# Changing a nanobody against SixA

The target was the phosphohistidine phosphatase SixA from Actinomycetes.

Target sequence: MSTSDPDSRLLLVMRHGKAESNAARIDRERRLTDRGRSQAQLVGEYLRSQGVKLARVLVSDAARTRETWEHVAAQMPGLDAEVTFHEEIYAGGPSEVLELLHGSEDRHPVVMVVGHEPTVASLVARLADEESDAGSIAQARIGLPTGAMGVLSGALDDWRELREGSLTLHTIVRP

Starting nanobody, numbered sequentially along its chain: DVQLQASGGGSVQAGGSLRLSCVASQNIRQFVNMGWYRQVPGSQRERVALIEPRRISYAGSVEGRFTISRDNAKNSIYLQMNNLKPEDSAVYYCRAYFLSPYWGQGTQVTVSS

The two are predicted to dock like this:
């Protein structure tokens, strides 16, 4: 008997924090700036302050997305999430991320993705249904600012039901 | 911060009706869900009705008698309570959930025999 959270599945889609613009470095190895690290820390503190219980986290296998996750996670002691790193999020598009998300299970009611533009904005816009917040949809179609996080939910029985228009985009949180 | 203002409680005889209202301080499309909960002294707060963007659900004890609805233009949800019974007497609370729950002030519903 509970006043607990809803039965709906939650998907959080985050763009990495601001990264260095260093043409002399391999793109995959670009690190966050001080601002980028601060953005990630603010997201982590926000998630902690809201009591969010992340169950699964899919992180792009680039330095900047790994570092973003590290700074988010540092603000969330006691985090008990299944965290994995994926080349497909770095090198692929929204379809590749969607395929990874289909691997989520019933024990993963809250899933987070840490990725890059244009993939994360594309994924958010593609998943959003007709009940979604119009201002947030408009923002997703322009692109997500660094450190921004889309918040989506849906009454899915199974993560494999995740498809175009299957979630409601409630807002885009900006650090 | 999120503010929820509940109203519409009162006293009514068994078989009667009441309509509860809850006005939110922000765009309610931004919440993952909203709902009505109730509590009698000495008991835990129980969910009565939940409204999500594309799904509505009810506690078994009120199904068929209570109807939750939403008016996005007024940032409001409602609970129409028909065929009220004495066991429906409680303090009713509005709740909105985004990444954490937000609660309104309770409104007393009293159903007499």
């Amino acid at each position: 008997m509970s006043t607990s959270d809803p039965d709906s599945r939650l998907l959080l889609v985050m763009r990495h924090g601001k990264a260095e613009s260093n043409a002399a470095r391999i793109d995959r190895e670009r690190r966050l700036t001080d601002r980028g690290r601060s953005q990630a820390q603010l997201v982590g503190e926000y998630l902690r302050s809201q009591g969010v219980k992340l169950a699964r986290v899919l992180v792009s296998d680039a330095a900047r997305t790994r570092e973003t996750w590290e700074h988010v996670a540092a603000q969330m002691p006691g985090l008990d999430a299944e965290v994995t790193f994926h080349e497909e999020i770095y090198a692929g598009g929204p379809s590749e991320v969607l395929e990874l998300l289909h691997g989520s299970e019933d024990r993963h009611p809250v899933v987070m993705v840490v990725g890059h533009e244009p993939t994360v904005a594309s994924l958010v816009a593609r998943l959003a249904d007709e009940e979604s917040d119009a201002g947030s949809i408009a923002q997703a179609r322009i692109g997500l600012p660094t450190g921004a996080m889309g918040v989506l939910s849906g009454a899915l029985d199974d993560w494999r039901e995740l498809r175009e228009g299957s979630l409601t985009l409630h807002t885009i949180v900006r650090p | 911060d999120v503010q929820l203002q509940a109203s519409g409680g009162g006293s009514v005889q068994a078989g009667g009706s009441l309509r509860l209202s809850c006005v939110a301080s922000q765009n309610i499309r931004q919440f993952v869900n909203m709902g009505w909960y109730r509590q009698v002294p000495g008991s835990q707060r129980e969910r009565v009705a939940l409204i999500e963007p594309r799904r509505i659900s009810y506690a078994g004890s009120v199904e068929g008698r209570f109807t939750i609805s939403r008016d996005n233009a007024k940032n409001s949800i409602y609970l129409q309570m028909n065929n009220l019974k004495p066991e429906d007497s409680a303090v009713y609370y509005c709740r909105a959930y985004f990444l954490s729950p937000y609660w309104g002030q309770g409104t007393q519903v009293t159903v007499s025999s």

Every structure and outcome here came from computer prediction, with nothing measured in an assay.

Design 1. The change was R29→Y in CDR1 of the starting nanobody, the first template. R29 had formed a salt bridge with target E131 and hydrogen-bonded to its backbone, while its own backbone bonded to target H170. Computed binding was much weaker. Y29 found no lasting partner, probably because a neutral ring could not replace a long, positive side chain beside an acidic loop.

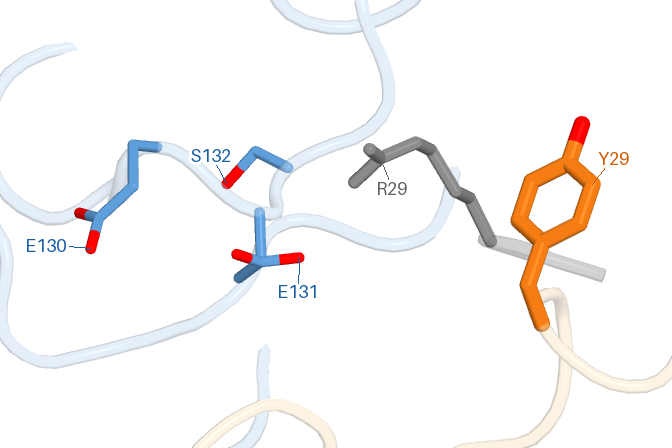
R29→Y near target E130, E131 and S132, with the old side chain gray, the new one orange and target residues blue. Each close-up shows one of several predicted models, with close polar atoms joined by dashes; the text goes by what most predictions agree on, which may be fewer bonds.

Design 2. V32→K in CDR1 came with F98→P in CDR3. V32 had rested against target L10, S153 and H170, and F98 against target V151, T171 and V173. The variant was expected to fall far short of the template in binding. It could not be placed reliably on the target. A charge against a partly nonpolar surface, or a proline constraining CDR3, could have been responsible.

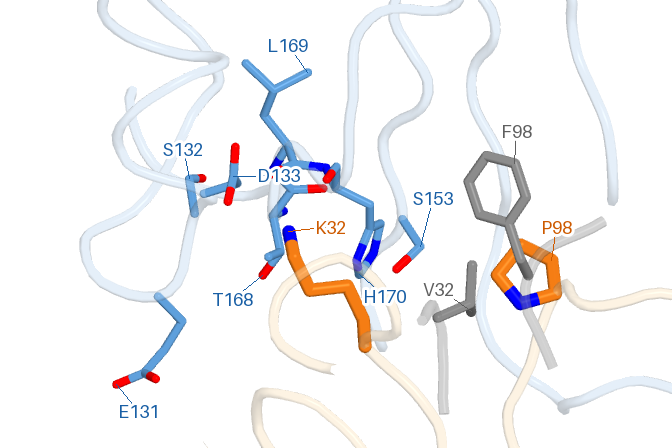
V32→K and F98→P, laid onto the template's pose, with target residues including S153, T168 and H170.

Design 3. V32→N alone altered the side chain that lay against target L10, S153 and H170. Predicted affinity fell. N32 stayed against S153 and H170 and added a hydrogen bond to the latter, but left L10, while binder F98 slipped off target V151. The new bond may not have repaid the cost of taking a polar amide out of water.

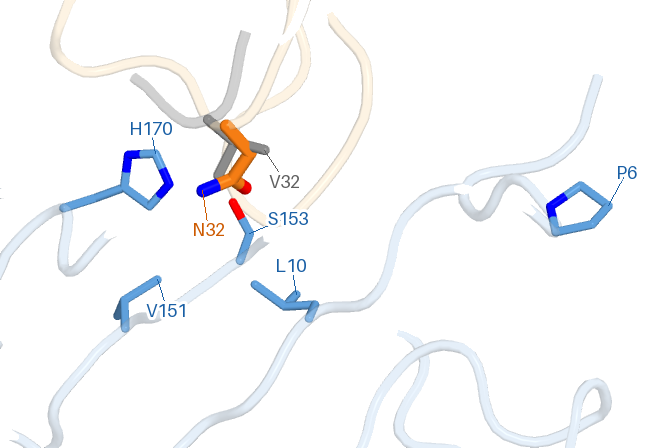
V32→N with target L10, V151, S153 and H170.

Design 4. R29→N was paired with L99→M in CDR3. R29 had held target E131 and H170, and L99 had sat against target Y46, Q50 and V52. The pair seemed to hurt predicted binding badly. M99 kept the leucine's partners and also reached target L10, L12, L47 and V151, whereas N29 only grazed H170. Losing the arginine was the likelier cause, given design 1, though methionine was never tested alone.

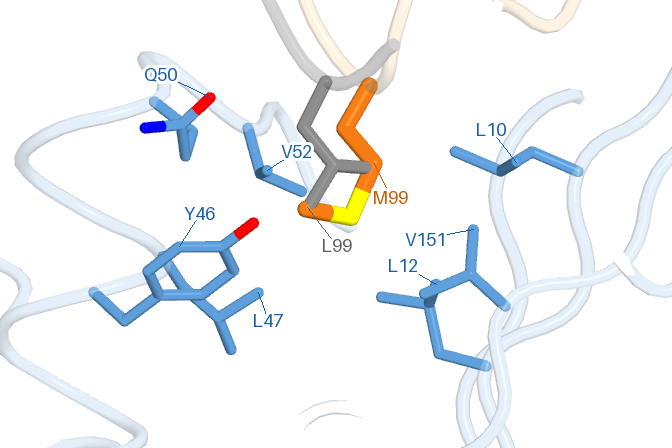
L99→M among target L10, L12, Y46, L47, Q50, V52 and V151.

Design 5. F31→R changed a CDR1 residue whose contact had been a backbone hydrogen bond to target H170. Next to the template, the variant was predicted to bind far worse. No dependable arrangement of the complex emerged. Arginine could in principle make the same backbone bond, so the contacts did not explain the result. The phenylalanine may have supported the loop's shape.

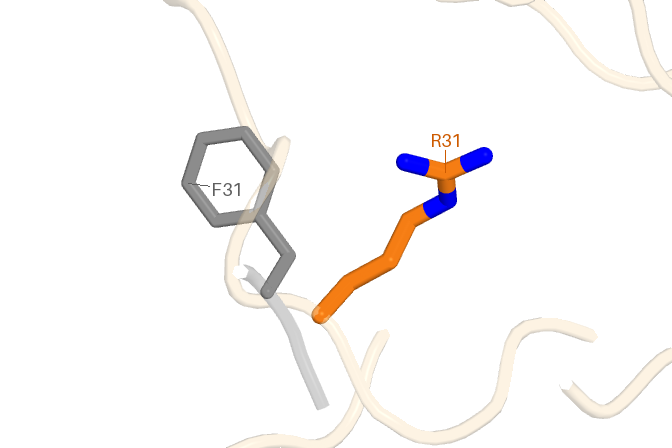
F31→R, with no target residue close enough to be drawn.

Design 6. Y97→R replaced a CDR3 tyrosine that had leaned on target P6. The computation gave tighter binding. R97 lay along target D7 and L10, formed a salt bridge with D7 and hydrogen-bonded to the backbone of target S8. Binder N33 also gained a bond to D7. A positive charge probably suited this acidic stretch near the target's N-terminus. This design became the template.

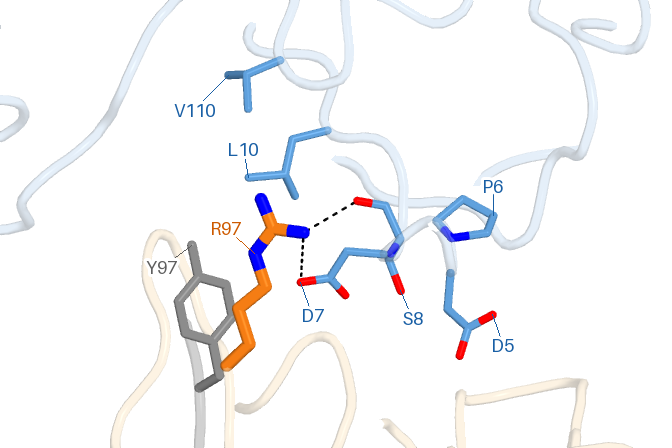
Y97→R with target D5, P6, D7, S8 and L10.

Design 7. R55→L changed a CDR2 arginine that, in the new template, touched target A155 and formed a salt bridge with target D157. The variant was expected to trail the template's binding by a wide margin. L55 scarcely reached A155, and binder E52 ended up near the like charge of target D7. Removing a positive charge from these acidic surroundings was the probable cost.

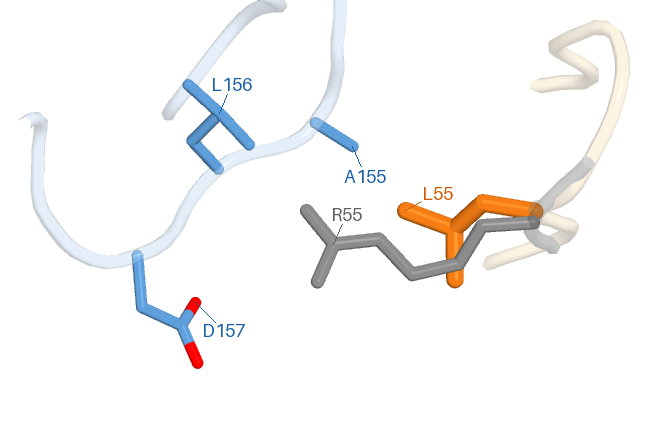
R55→L beside target A155, L156 and D157.

Design 8. R54→K altered another CDR2 arginine, which had lain against target D129 and E131, with a salt bridge to D129 and a hydrogen bond to the backbone of target S166. Predicted affinity held about steady. K54 still touched D129 and E131 but paired with target E130. The run of acidic residues apparently offered either positive side chain a partner. The template kept R54.

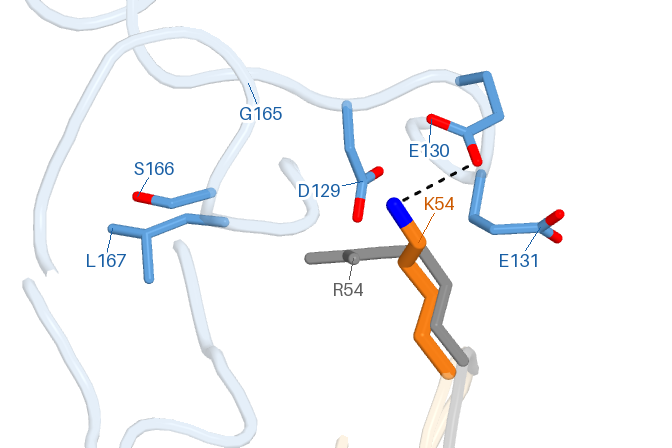
R54→K with target D129, E130, E131 and S166.

Design 9. R97→M replaced the arginine that had engaged target D7, S8 and L10. The change appeared to harm modelled binding. M97 touched only target M1, the nanobody shifted, and binder N33 lost its hydrogen bonds to D7 and S8. Methionine offered length without charge, which suggested that the charge mattered in this template.

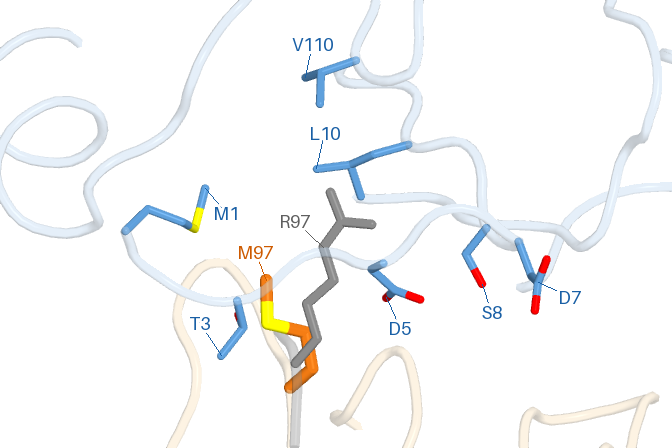
R97→M with target M1, D5, D7, S8 and L10.

Design 10. E52→D in CDR2 accompanied R97→F. E52 had hydrogen-bonded to target S8 and touched target A155, while R97 had formed the salt bridge to target D7. Compared with the template, predicted binding was far worse. D52 kept the S8 bond, but F97 made no persistent contact and the nanobody moved. Losing the charge at 97 fitted design 9, although the shorter acid at 52 may have contributed.

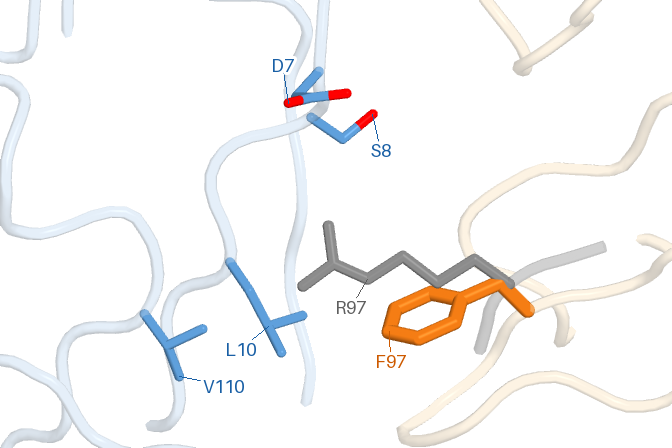
R97→F near target D7, S8, L10 and V110.

Design 11. V32→S was combined with R54→D. V32 had sat on target L10, S153 and H170, and R54 had engaged target D129, E131 and S166. Computed binding was much weaker, and the position of the nanobody became uncertain. Aspartate would plausibly be repelled by the acidic loop, and serine would supply less nonpolar surface than valine, but their effects could not be separated.

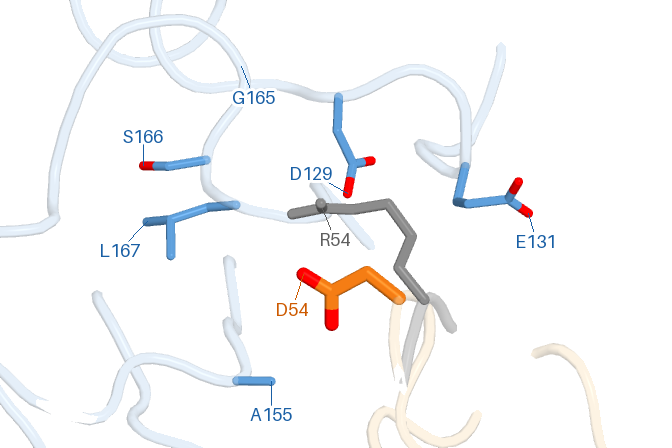
R54→D, laid onto the template's pose, with target D129, E131 and S166.

Design 12. E52→G came with F98→L. E52 had contacted target S8 and A155, and F98 had rested on target V151 and T171. The variant was expected to surpass the template in binding. G52 had no regular contact, and L98 kept both of the ring's partners. The nanobody shifted, so that binder N27 and R29 gained contacts with target D133, while binder V32 left target L10. Removing an acid near target D7 may have helped, as may a smaller side chain at 98, but neither was isolated. Both changes joined R97 in the new template.

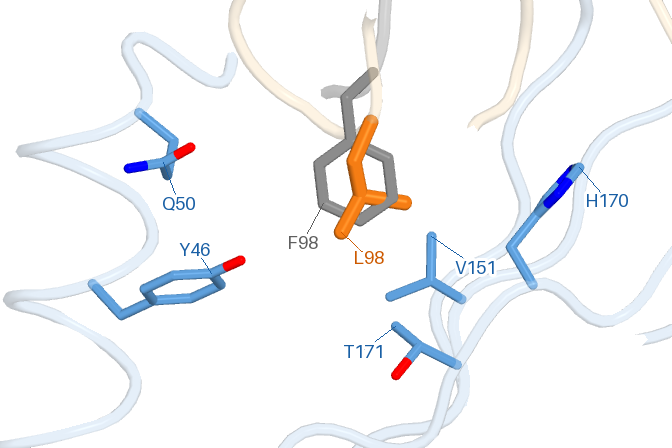
F98→L with target Y46, Q50, V151, H170 and T171.

Design 13. S100→N changed a CDR3 serine that touched and hydrogen-bonded to Q50, on a target helix. Predicted affinity dropped. N100 still touched Q50 but bonded to it through its own backbone. The amide may have fitted less comfortably there, though so modest a difference in contacts did not clearly explain the loss.

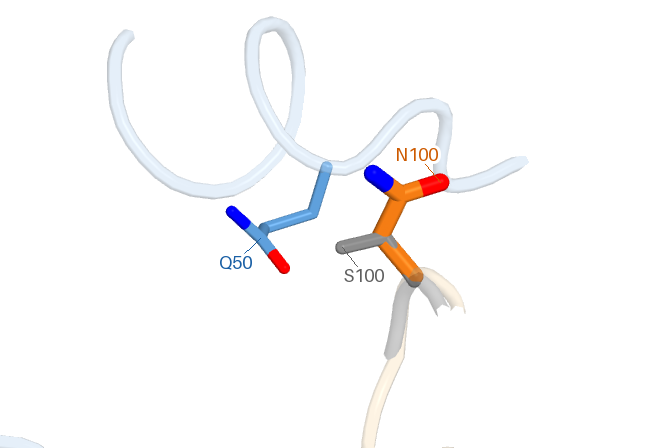
S100→N beside target Q50.

Design 14. R29→K was paired with S100→D. R29 had touched target E131 and D133, with a salt bridge and hydrogen bond to E131 and a backbone bond to target H170. S100 had bonded to target Q50. Together the changes seemed very damaging to predicted binding. K29 still touched E131 and bonded to H170 but lost the rest, and D100 touched Q50 without a hydrogen bond. Lysine may have lacked arginine's reach and broad bonding group, although the added acid could also have been at fault.

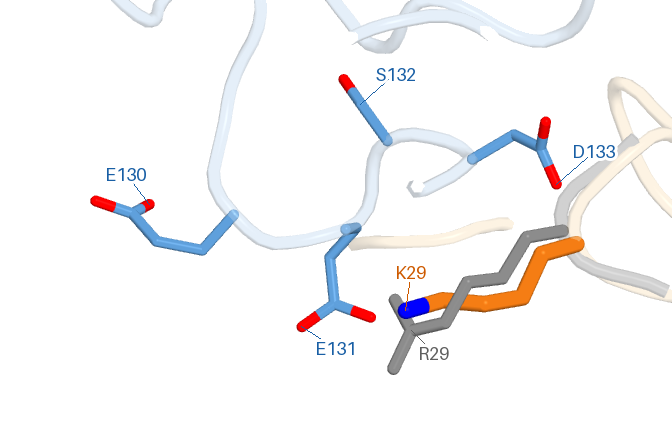
R29→K with target E130, E131, S132 and D133.

Design 15. N27→D in CDR1 came with R54→M. N27 had hydrogen-bonded to target D133, and R54 had formed a salt bridge with target D129. Set against the template, the variant was predicted to bind far worse. It had no trustworthy placement. Both changes made the nanobody more negative opposite an acidic loop, so either could plausibly have hurt.

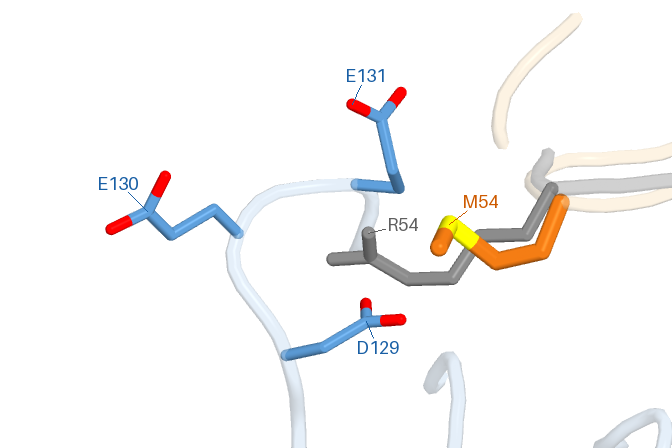
R54→M, laid onto the template's pose, with target D129, E130 and E131.

Design 16. P53→E in CDR2 was combined with S100→N. P53 had nestled against target E131 and T168, and S100 had bonded to target Q50. The calculation gave much weaker binding and left the arrangement of the complex unresolved. S100→N alone had cost less, so P53→E probably added to the damage, perhaps by putting an acid beside E131 or by loosening the loop.

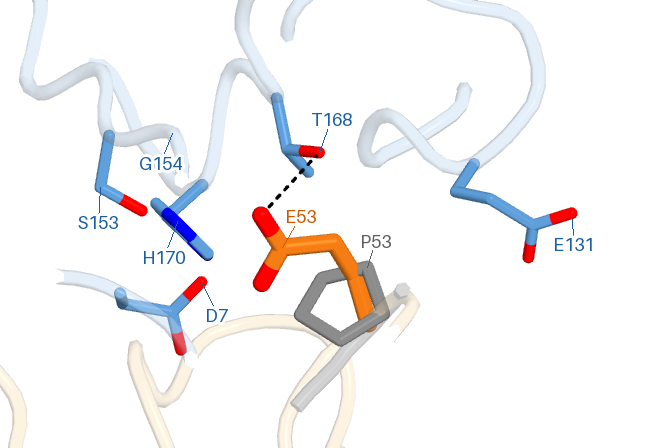
P53→E with target E131, S153, T168 and H170.

Design 17. R55→Y accompanied S100→T. In this template R55 touched target A155 and formed a salt bridge with target D7, while S100 bonded to target Q50. The variant was expected to fall well below the template in binding. Y55 touched target P6 and A155 and hydrogen-bonded to target S8, and T100 touched Q50 without bonding. As in design 7, the lost salt bridge was a likely cause, though threonine's share was unknown.

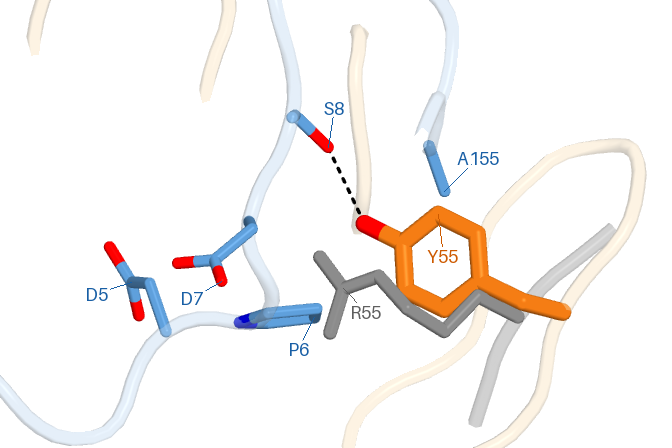
R55→Y with target P6, D7, S8 and A155.

Design 18. S100→R replaced the serine that touched and bonded to target Q50. Predicted affinity stayed about level. R100 lay against Q50 without the hydrogen bond, and binder R54 gained a bond to the backbone of target G165. The serine's bond therefore seemed dispensable, at least with arginine in its place. The template kept S100.

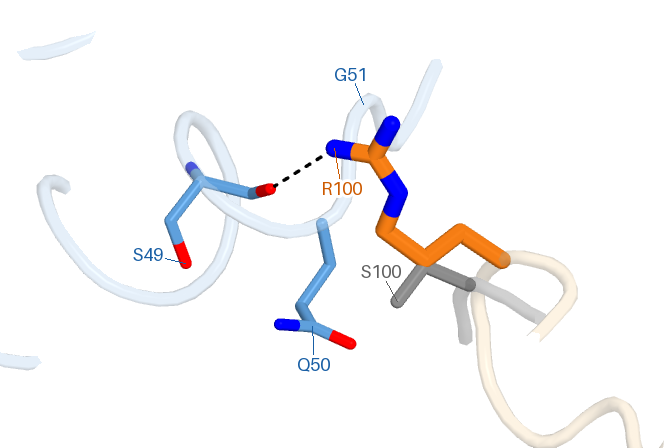
S100→R with target S49, Q50 and G51.

The best overall was design 12, carrying E52→G, Y97→R and F98→L. It had a confidently modelled interface and was predicted to bind far better than the starting nanobody.

Final sequence: DVQLQASGGGSVQAGGSLRLSCVASQNIRQFVNMGWYRQVPGSQRERVALIGPRRISYAGSVEGRFTISRDNAKNSIYLQMNNLKPEDSAVYYCRARLLSPYWGQGTQVTVSS

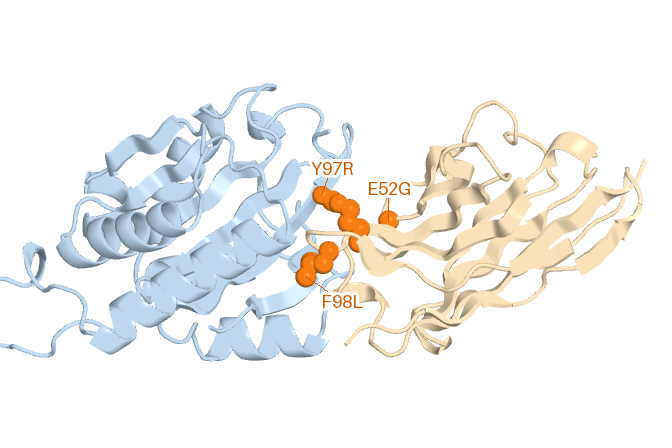
The final complex, with the target pale blue, the nanobody pale orange and the changed side chains as orange spheres.

For this target, the predictions favored positive side chains facing its acidic loops. Binder R29 held target E131 and D133, and every design that replaced it fared much worse, even one with lysine, though only tyrosine was tried alone. Binder position 54 accepted arginine or lysine near target D129 and E130, and position 55 favored arginine, which finally paired with target D7. Arginine at 97 improved predicted binding when introduced, although it had no steady contact in the final model.

Between those charges, the predictions favored compact nonpolar side chains on the target's strands: binder V32 on S153 and H170, P53 on T168, and L98 on V151 and T171. Binder L99 covered target Y46, Q50 and V52. Binder F31 appeared worth keeping, as did N27 opposite target D133, and serine or arginine served at 100. The changes to avoid were those that removed positive charge or added acids near target D7 and the D129–D133 loop, or that made binder position 32 polar.